Scientist: The target is large ribosomal subunit protein bL21: MSYAVIVTGGKQYKVAPGEYLKIEKLEIATGESVTFDRVLLVANGDDVNIGAPVVAGATVVAEVISQGRHDKVRIIKFRRRKHHMKRMGHRQWYTEIKITGIQA

The starting binder is a nanobody: QVQLQESGGGLVQAGGSLRLSCTTSGFTSDDYFLSWFRQAPGEEREFVGAILTRSGLTNYADSVKGRFTISRDNAKNTFYLQMNSLKTEDTAVYYCAALDPTPESGSKEPLKQYWGQGTQVTVSS

Predicted structure:
């Protein structure tokens, strides 16, 4: 079966057609297509192409399924107990995609 | 725990050769992607070459093709970067990195990537 390794949002994902995954946010509307052109590796059964660093001409196409936000890490805020006792957390946006194809 | 350790860096004159080593441990399978990168002062990290452990297939950046070769010790947790015909522009900190594509069942998490600490290569004119 075919799979690829893509780079998006500074992270690497192993993907195959039909798979769903959440990735770093993309500014693309739900229902629209996205094309990833940073492909490190494409495998078609036993046929493997490795990039240097990317496989020239290889792309992965996906559909945007949803846009969302990961839950914040919550820390109890104490007014005037200590200076700078603020909520410490990261709000991480994500884009959920469905992989529709690998073009190599 | 997966660990990578580079060694073999040093000072060498242009036109010379140097062999770097990357010792690996903690992998649960022999099916991962091992790469060499380098970073010169003030530059972004640059791909040098890679080997797929399962097949032994390699690929190299154009800037080093024909001069650098990746190989592996058969016993078999050490990879080598043989660097020949060195040029002053090859001066950099060299890193080995591994990308473990072993899927966890049902997991859609990002792949784990591991880095060594780097080894300095200095090519003098």
């Amino acid at each position: 079966m075919s799979y690829a390794v893509i780079v998006t949002g500074g992270k690497q994902y192993k993907v195959a057609p039909g798979e769903y995954l959440k990735i770093e946010k993309l500014e693309i509307a739900t229902g629209e297509s996205v094309t990833f052109d940073r492909v490190l590796l494409v495998a078609n059964g036993d046929d493997v192409n490795i990039g240097a660093p990317v496989v020239a001409g290889a792309t992965v196409v996906a559909e945007v399924i949803s846009q969302g936000r990961h839950d914040k890490v919550r820390i109890i805020k104490f007014r005037r107990r200590k200076h700078h006792m603020k909520r410490m957390g990261h709000r991480q946006w994500y884009t959920e995609i469905k992989i529709t194809g690998i073009q190599a | 725990q997966v660990q990578l350790q580079e060694s073999g860096g040093g000072l060498v004159q242009a036109g010379g050769s140097l062999r770097l080593s990357c010792t690996t441990s903690g992998f649960t399978s022999d099916d991962y992607f091992l790469s060499w990168f380098r970073q010169a002062p003030g530059e972004e990290r640059e791909f040098v070459g890679a080997i797929l452990t399962r097949s032994g297939l390699t690929n190299y950046a154009d800037s080093v093709k024909g001069r650098f070769t990746i190989s592996r010790d058969n016993a078999k947790n050490t990879f080598y970067l043989q660097m020949n015909s060195l040029k002053t522009e090859d001066t950099a900190v060299y890193y080995c990195a591994a990308l473990d594509p072993t899927p966890e069942s049902g997991s859609k998490e990002p792949l784990k990537q591991y880095w060594g600490q780097g080894t300095q290569v200095t090519v003098s004119s």

Where do they meet?

Colleague: With each chain numbered sequentially, the binder's CDR3 loop lies along the target strand from Lys11 to Lys14 and reaches Val5, Glu19 and Leu21. CDR1, CDR2 and framework Phe47 cover a mostly hydrophobic patch around target Val48, Ile50, Ala52 and Pro53. All structures and binding effects here are computed, not measured.

Scientist: The starting binder is our template. What about leucine 52 to aspartate with leucine 111 to isoleucine? Leu52 touches target Val48; Leu111 nestles against target Val5, Gln12, Tyr13 and Lys14, with a backbone hydrogen bond to Gln12.

Colleague: This design is predicted to bind far more weakly, with no reliable pose. Buried charge or altered branching could be responsible.

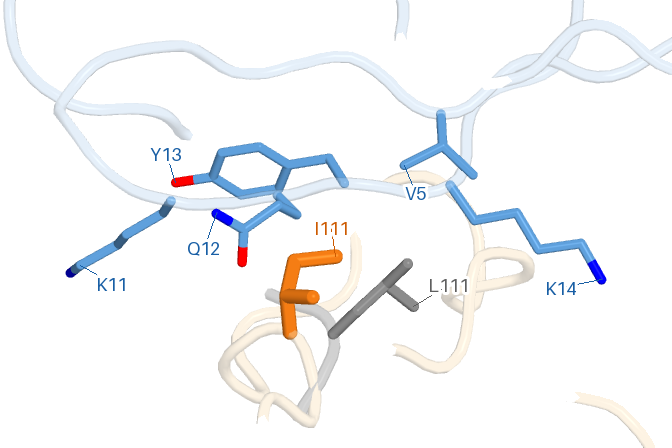
Leucine 111 to isoleucine on the template's pose, old side chain gray, new orange, and target Val5 and Lys11 to Lys14 blue. Only one of the repeated predictions is pictured each time, with dashes for its possible hydrogen bonds; only those that persist from model to model count as bonds in the text.

Scientist: And leucine 57 to isoleucine? Leu57 grazes target Val48 and Ile50.

Colleague: Predicted binding is about the same, so the template stays. Ile57 rests against target Ile50, apparently an equivalent hydrophobic fit.

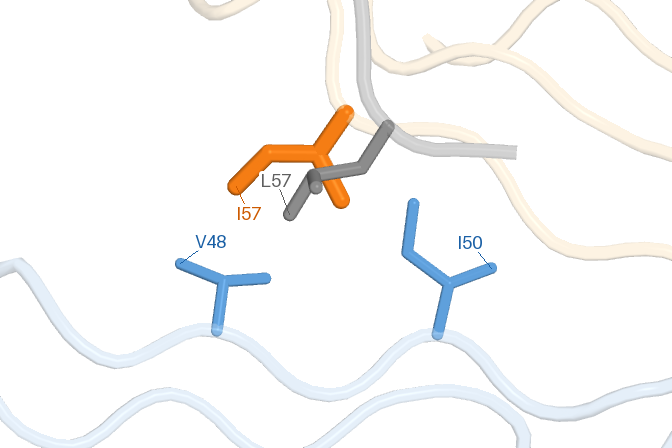
Leucine 57 to isoleucine beside target Val48 and Ile50.

Scientist: Leucine 99 to aspartate with leucine 111 to proline? Both leucines contact target Gln12.

Colleague: The predicted effect is strongly negative, and the pose is uncertain. Proline cannot donate a backbone hydrogen bond, which may disrupt strand pairing, though aspartate could also hurt.

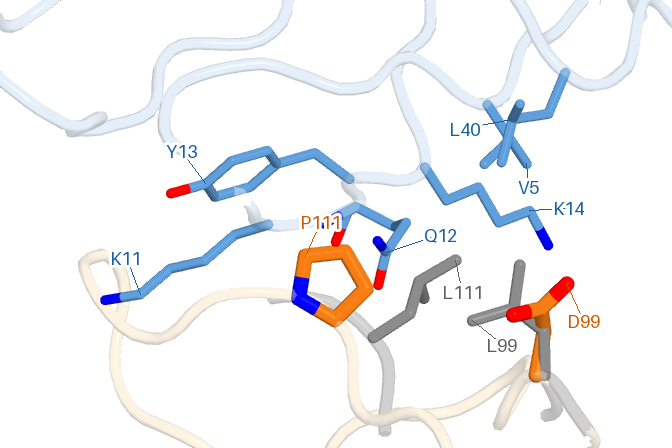
Leucine 111 to proline and leucine 99 to aspartate, overlaid near target Val5, Gln12 and Leu40.

Scientist: Proline 110 to threonine? Pro110 lies against target Lys11 and Tyr13.

Colleague: That design is predicted to bind much more weakly. No dependable pose emerges; the ring probably both fits the strand and holds binder Leu111 in place.

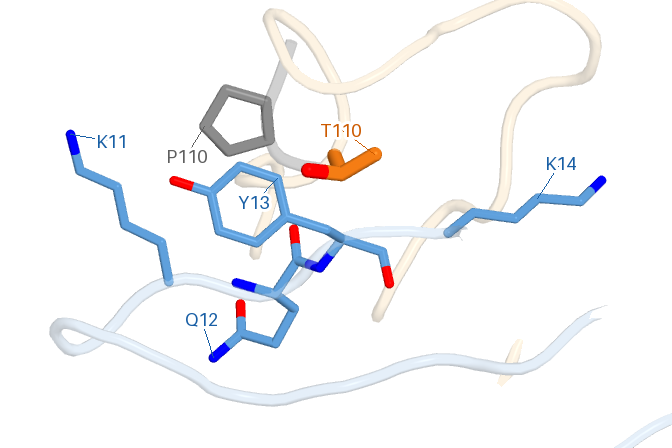
Proline 110 to threonine, overlaid near target Lys11 to Lys14.

Scientist: Asparagine 59 to arginine with proline 110 to glycine? That replaces the same ring, while Asn59 touches target Ile50 and Ala52 and hydrogen-bonds to Ile50's backbone.

Colleague: The predicted effect is large and negative, leaving no trustworthy pose. Glycine may loosen the loop, and arginine may fit poorly.

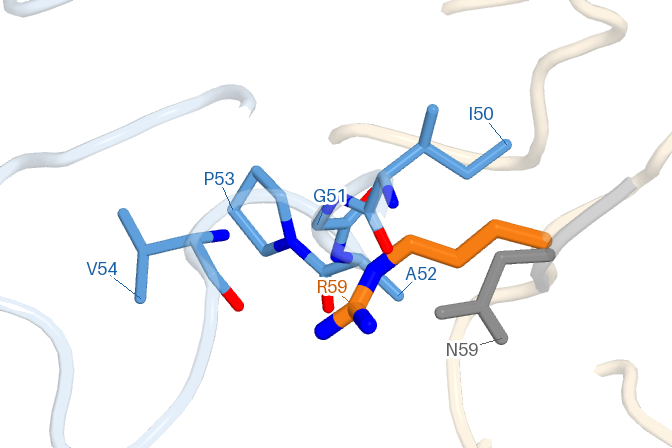
Asparagine 59 to arginine, overlaid near target Ile50 to Val54.

Scientist: Leucine 57 to isoleucine, by target Ile50, with leucine 111 to threonine, on the Gln12 strand?

Colleague: It is predicted to bind far more weakly, without a clear pose. Ile57 alone is neutral, which implicates threonine, probably too small and polar to replace leucine.

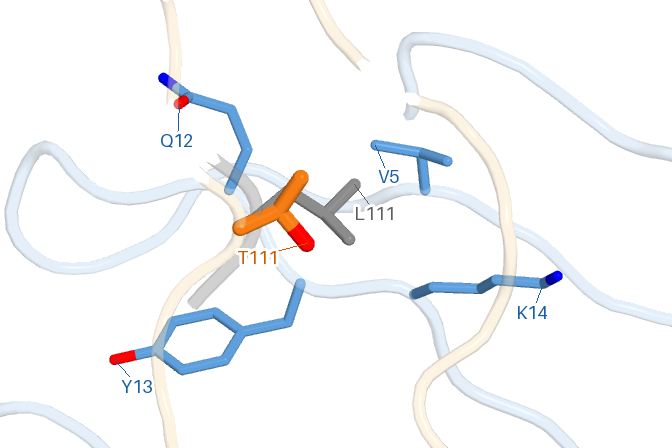
Leucine 111 to threonine, overlaid near target Val5 and Gln12 to Lys14.

Scientist: Alanine 50 to valine with threonine 102 to serine? Ala50 brushes target Ile50; Thr102 has no lasting contact.

Colleague: This design is predicted to bind far more tightly and becomes the template. Binder Val50 presses against target Ile50, while Leu52 shifts from target Val48 to Leu41, and Asn59's packing from target Ile50 to Gly51. Valine plausibly fills a hydrophobic gap, but serine's share cannot be separated.

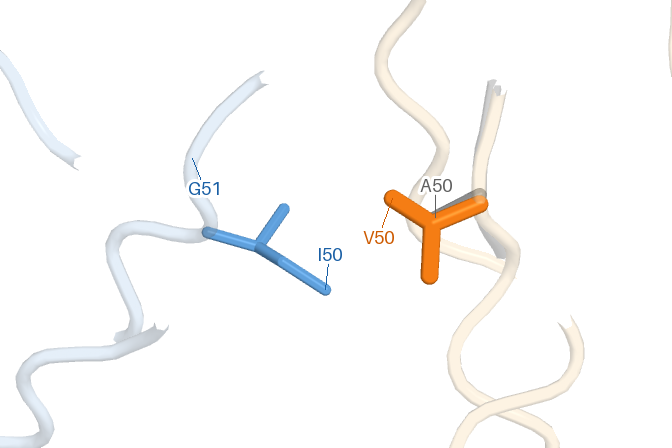
Alanine 50 to valine beside target Ile50 and Gly51.

Scientist: Leucine 99 to asparagine? Leu99 leans on target Gln12.

Colleague: The predicted effect is negative. Asn99 hydrogen-bonds to that glutamine, but binder Phe33 loses contact with target Leu41. The bond apparently does not repay the lost nonpolar packing.

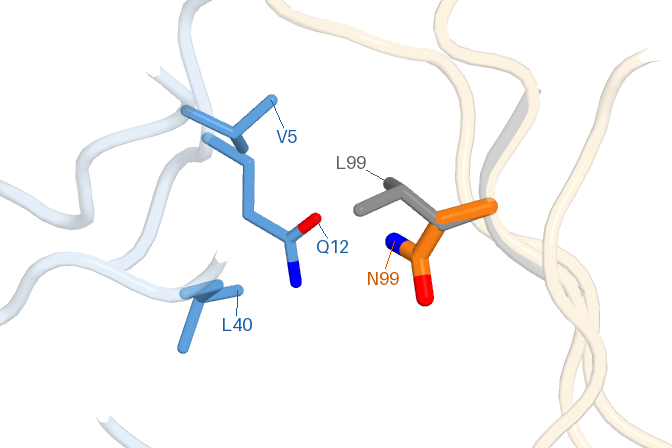
Leucine 99 to asparagine beside target Val5, Gln12 and Leu40.

Scientist: Leucine 99 to phenylalanine, glutamate 109 to leucine and leucine 111 to proline? Both leucines meet target Gln12; Glu109 skims target Tyr13.

Colleague: The design is predicted to bind much more weakly and cannot be placed reliably. Proline again may break the backbone pairing, though it is not isolated.

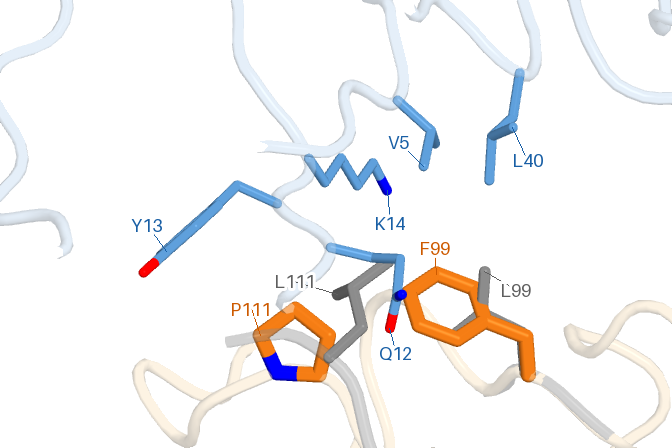
Leucine 111 to proline and leucine 99 to phenylalanine, overlaid near target Val5, Gln12 and Leu40.

Scientist: Asparagine 59 to methionine with leucine 111 to asparagine? The originals bond to the target backbone at Ile50 and Gln12, respectively.

Colleague: The prediction is strongly negative, with no settled pose. Methionine lacks the hydrogen-bonding amide and asparagine lacks leucine's hydrophobic surface; either could matter.

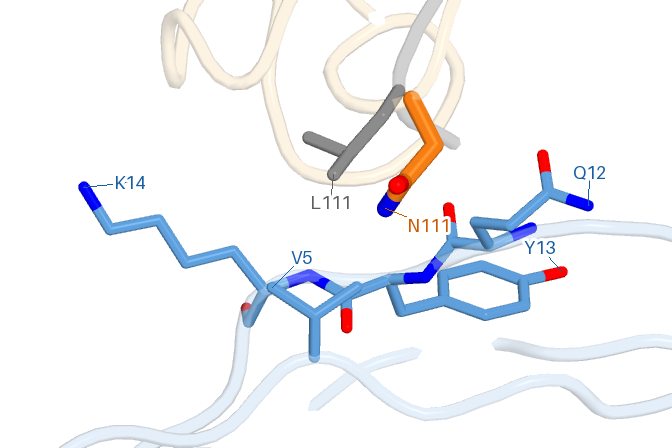
Leucine 111 to asparagine, overlaid near target Val5 and Gln12 to Lys14.

Scientist: Leucine 57 to valine, serine 105 to aspartate and leucine 111 to phenylalanine? Leu57 now covers target Val48 and Ile50, Ser105 has no stable partner, and Leu111 sits on the target's Gln12 strand.

Colleague: This one is predicted to bind far more weakly. Its pose is unresolved, so crowding by phenylalanine is only one possibility.

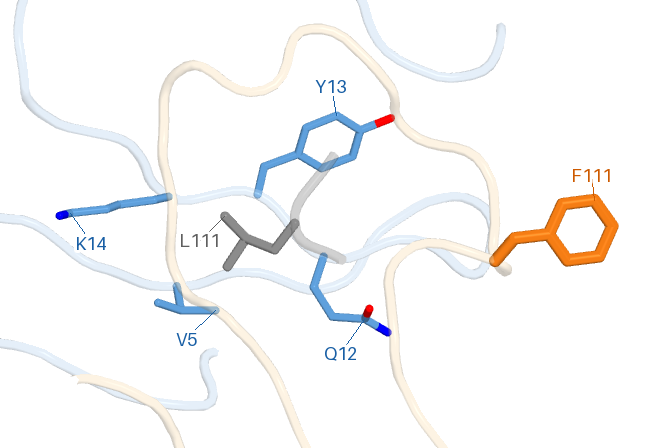
Leucine 111 to phenylalanine, overlaid near target Val5 and Gln12 to Lys14.

Scientist: Asparagine 59 to tyrosine, lysine 108 to aspartate and glutamine 113 to serine? Asn59 bonds to target Ile50; the others lightly touch target Lys22 and Gln12, respectively.

Colleague: Together they have a large negative predicted effect and give no credible pose. Losing asparagine's bond may contribute.

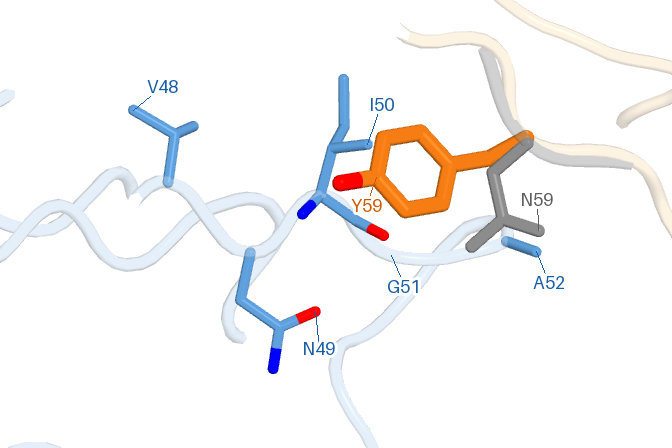
Asparagine 59 to tyrosine, overlaid near target Val48 to Ala52.

Scientist: Glycine 106 to tyrosine? Gly106 makes no consistent contact.

Colleague: Predicted binding hardly changes, and glycine stays. Tyr106 reaches target Tyr3, Lys14 and Ala16, so contacts alone do not explain the result.

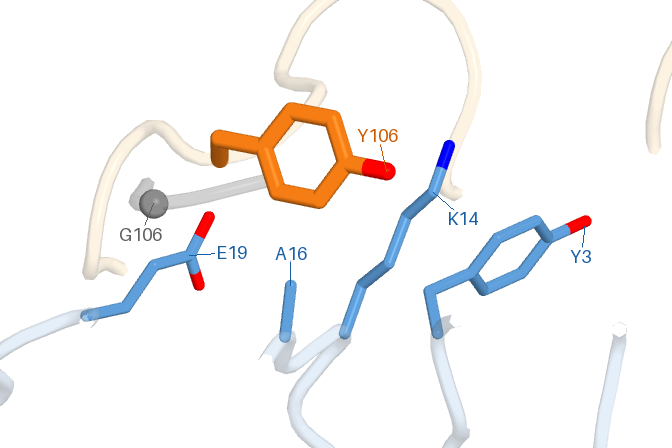
Glycine 106 to tyrosine beside target Tyr3, Lys14, Ala16 and Glu19.

Scientist: Serine 105 to arginine, glycine 106 to proline and leucine 111 to tryptophan? Only Leu111 steadily engages the target, around Gln12.

Colleague: The predicted effect is strongly negative, with no convincing pose. Tryptophan may be too bulky, or the other substitutions may distort the loop.

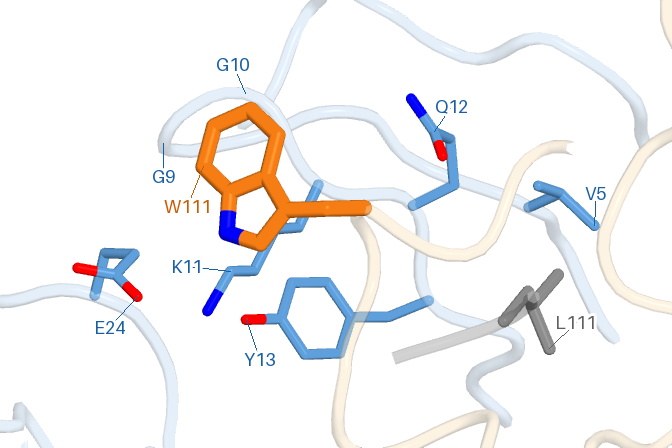
Leucine 111 to tryptophan, overlaid near target Val5, Gly9 to Tyr13 and Glu24.

Scientist: Phenylalanine 33 to isoleucine? Phe33 sits against target Leu41 and Ile50.

Colleague: It is predicted to bind more tightly and becomes the template. Ile33 only grazes those residues, so added contact is not the explanation. A smaller side chain may let its neighbors settle.

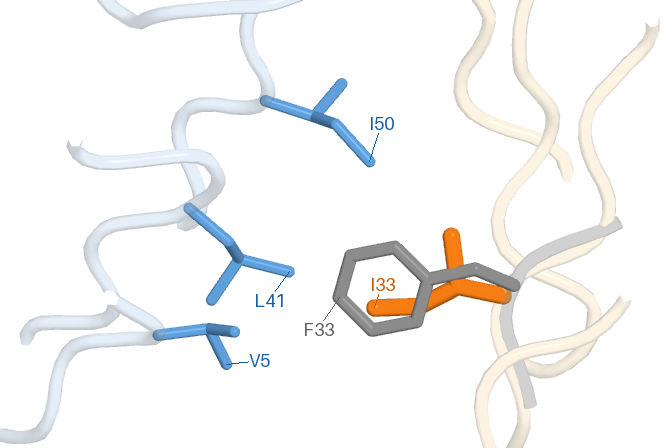
Phenylalanine 33 to isoleucine beside target Val5, Leu41 and Ile50.

Scientist: Proline 101 to leucine? Pro101 now just brushes target Lys14.

Colleague: The predicted effect is positive, and the substitution is kept. Leu101's backbone hydrogen-bonds to target Lys14, and binder Ile33 closes onto target Ile50. Removing the ring probably lets the backbone adjust.

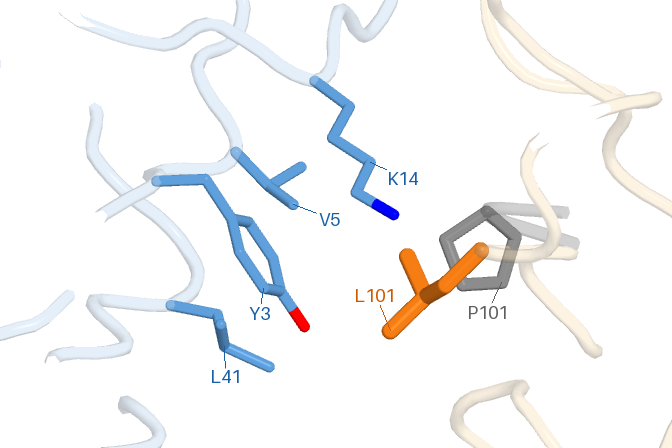
Proline 101 to leucine beside target Tyr3, Val5, Lys14 and Leu41.

Scientist: Isoleucine 33 to methionine, leucine 57 to lysine and lysine 108 to aspartate? Ile33 contacts target Ile50, Leu57 covers target Val48 and Ile50, and Lys108 skims target Tyr20.

Colleague: This design is predicted to bind more tightly, so all three enter the template. Met33 meets target Leu41, while Lys57 and Asp108 hydrogen-bond to the target backbone at Val48 and Lys22, respectively. Binder Gly106 gains a backbone bond with target Lys14, although Leu111 loses target Tyr13. The new bonds may explain the gain, but no single substitution earns the credit.

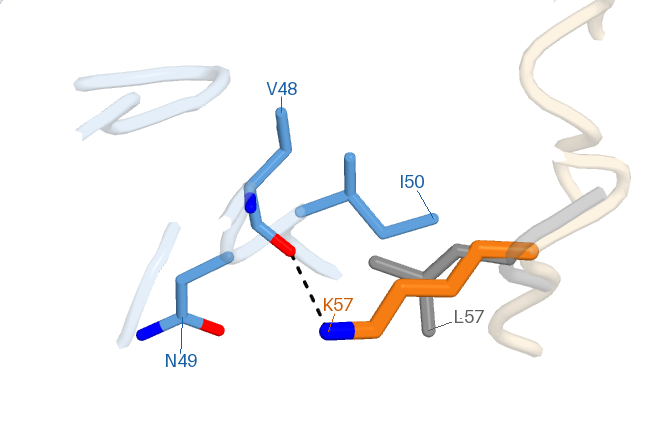
Leucine 57 to lysine beside target Val48, Asn49 and Ile50.

Scientist: Valine 50 to alanine, asparagine 59 to tyrosine and glutamate 104 to arginine? Val50 and Asn59 hold target Ile50; Glu104 grazes target Lys14.

Colleague: The combination is predicted to bind more weakly. Ala50 loses contact, Tyr59 bonds to target Val48's backbone instead of Ile50's, and Arg104 remains peripheral. Binder Lys57 loses its bond, and Leu99 its packing on target Gln12. The disturbance around target Ile50 is a likely cause.

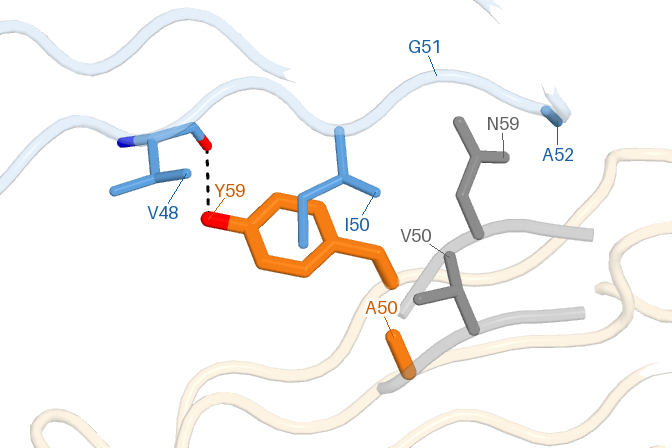
Asparagine 59 to tyrosine and valine 50 to alanine beside target Val48 and Ile50 to Ala52.

Scientist: Glutamate 104 to proline, at that light contact with target Lys14?

Colleague: The predicted effect is about neutral, so the template stays. Pro104 remains marginal, which may explain the tolerance. Binder Gln113 gains a bond to target Gln12, and Met33 gains packing on target Ile50 as Asn59 loses it.

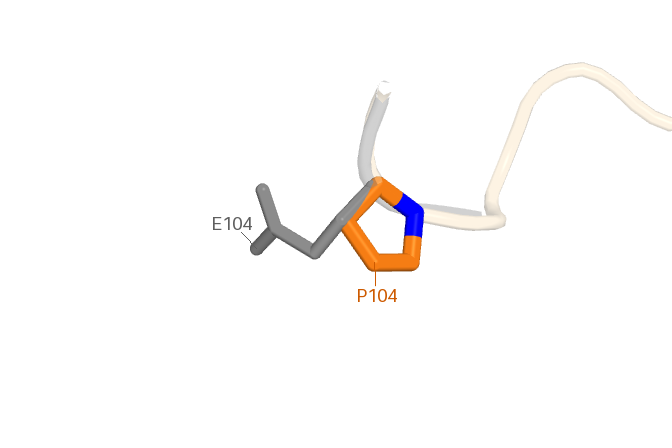
Glutamate 104 to proline, with no target residue near enough to draw.

Scientist: Which design is best overall?

Colleague: The one carrying Met33, Val50, Lys57, Leu101, Ser102 and Asp108. Its interface is modelled with confidence, and it is predicted to bind far more tightly than the start: QVQLQESGGGLVQAGGSLRLSCTTSGFTSDDYMLSWFRQAPGEEREFVGVILTRSGKTNYADSVKGRFTISRDNAKNTFYLQMNSLKTEDTAVYYCAALDLSPESGSDEPLKQYWGQGTQVTVSS

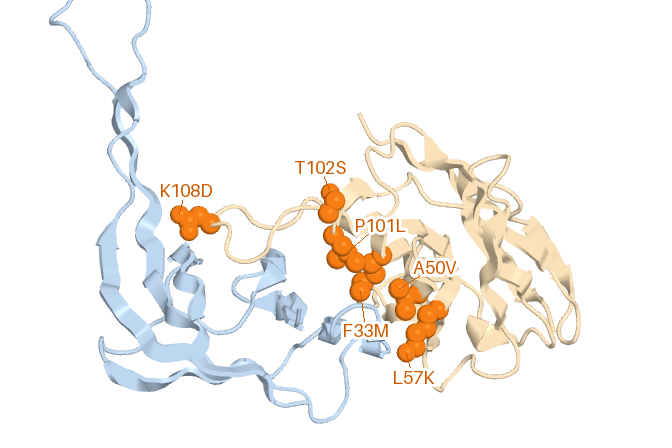
The final complex, target pale blue and binder pale orange, with side chains that differ from the start as orange spheres.

Scientist: What does this target want from a binder?

Colleague: Along the target's Lys11 to Lys14 strand, the predictions favor rigid Pro110, nonpolar Leu99 and Leu111, and backbone hydrogen bonds from binder positions 101, 106 and 111. Around target Leu41 and Val48 to Pro53, they favor hydrophobic cover from Phe47, Val50, Leu52 and a nonaromatic residue at 33. Lys57, Asn59 and Asp108 supply polar groups for the target's backbone.

They disfavor replacing Pro110 or making position 99 polar. Every design replacing Leu111 or Asn59 is also predicted to bind more weakly, though always with other substitutions present. Extra contacts alone, as with Tyr106, need not help.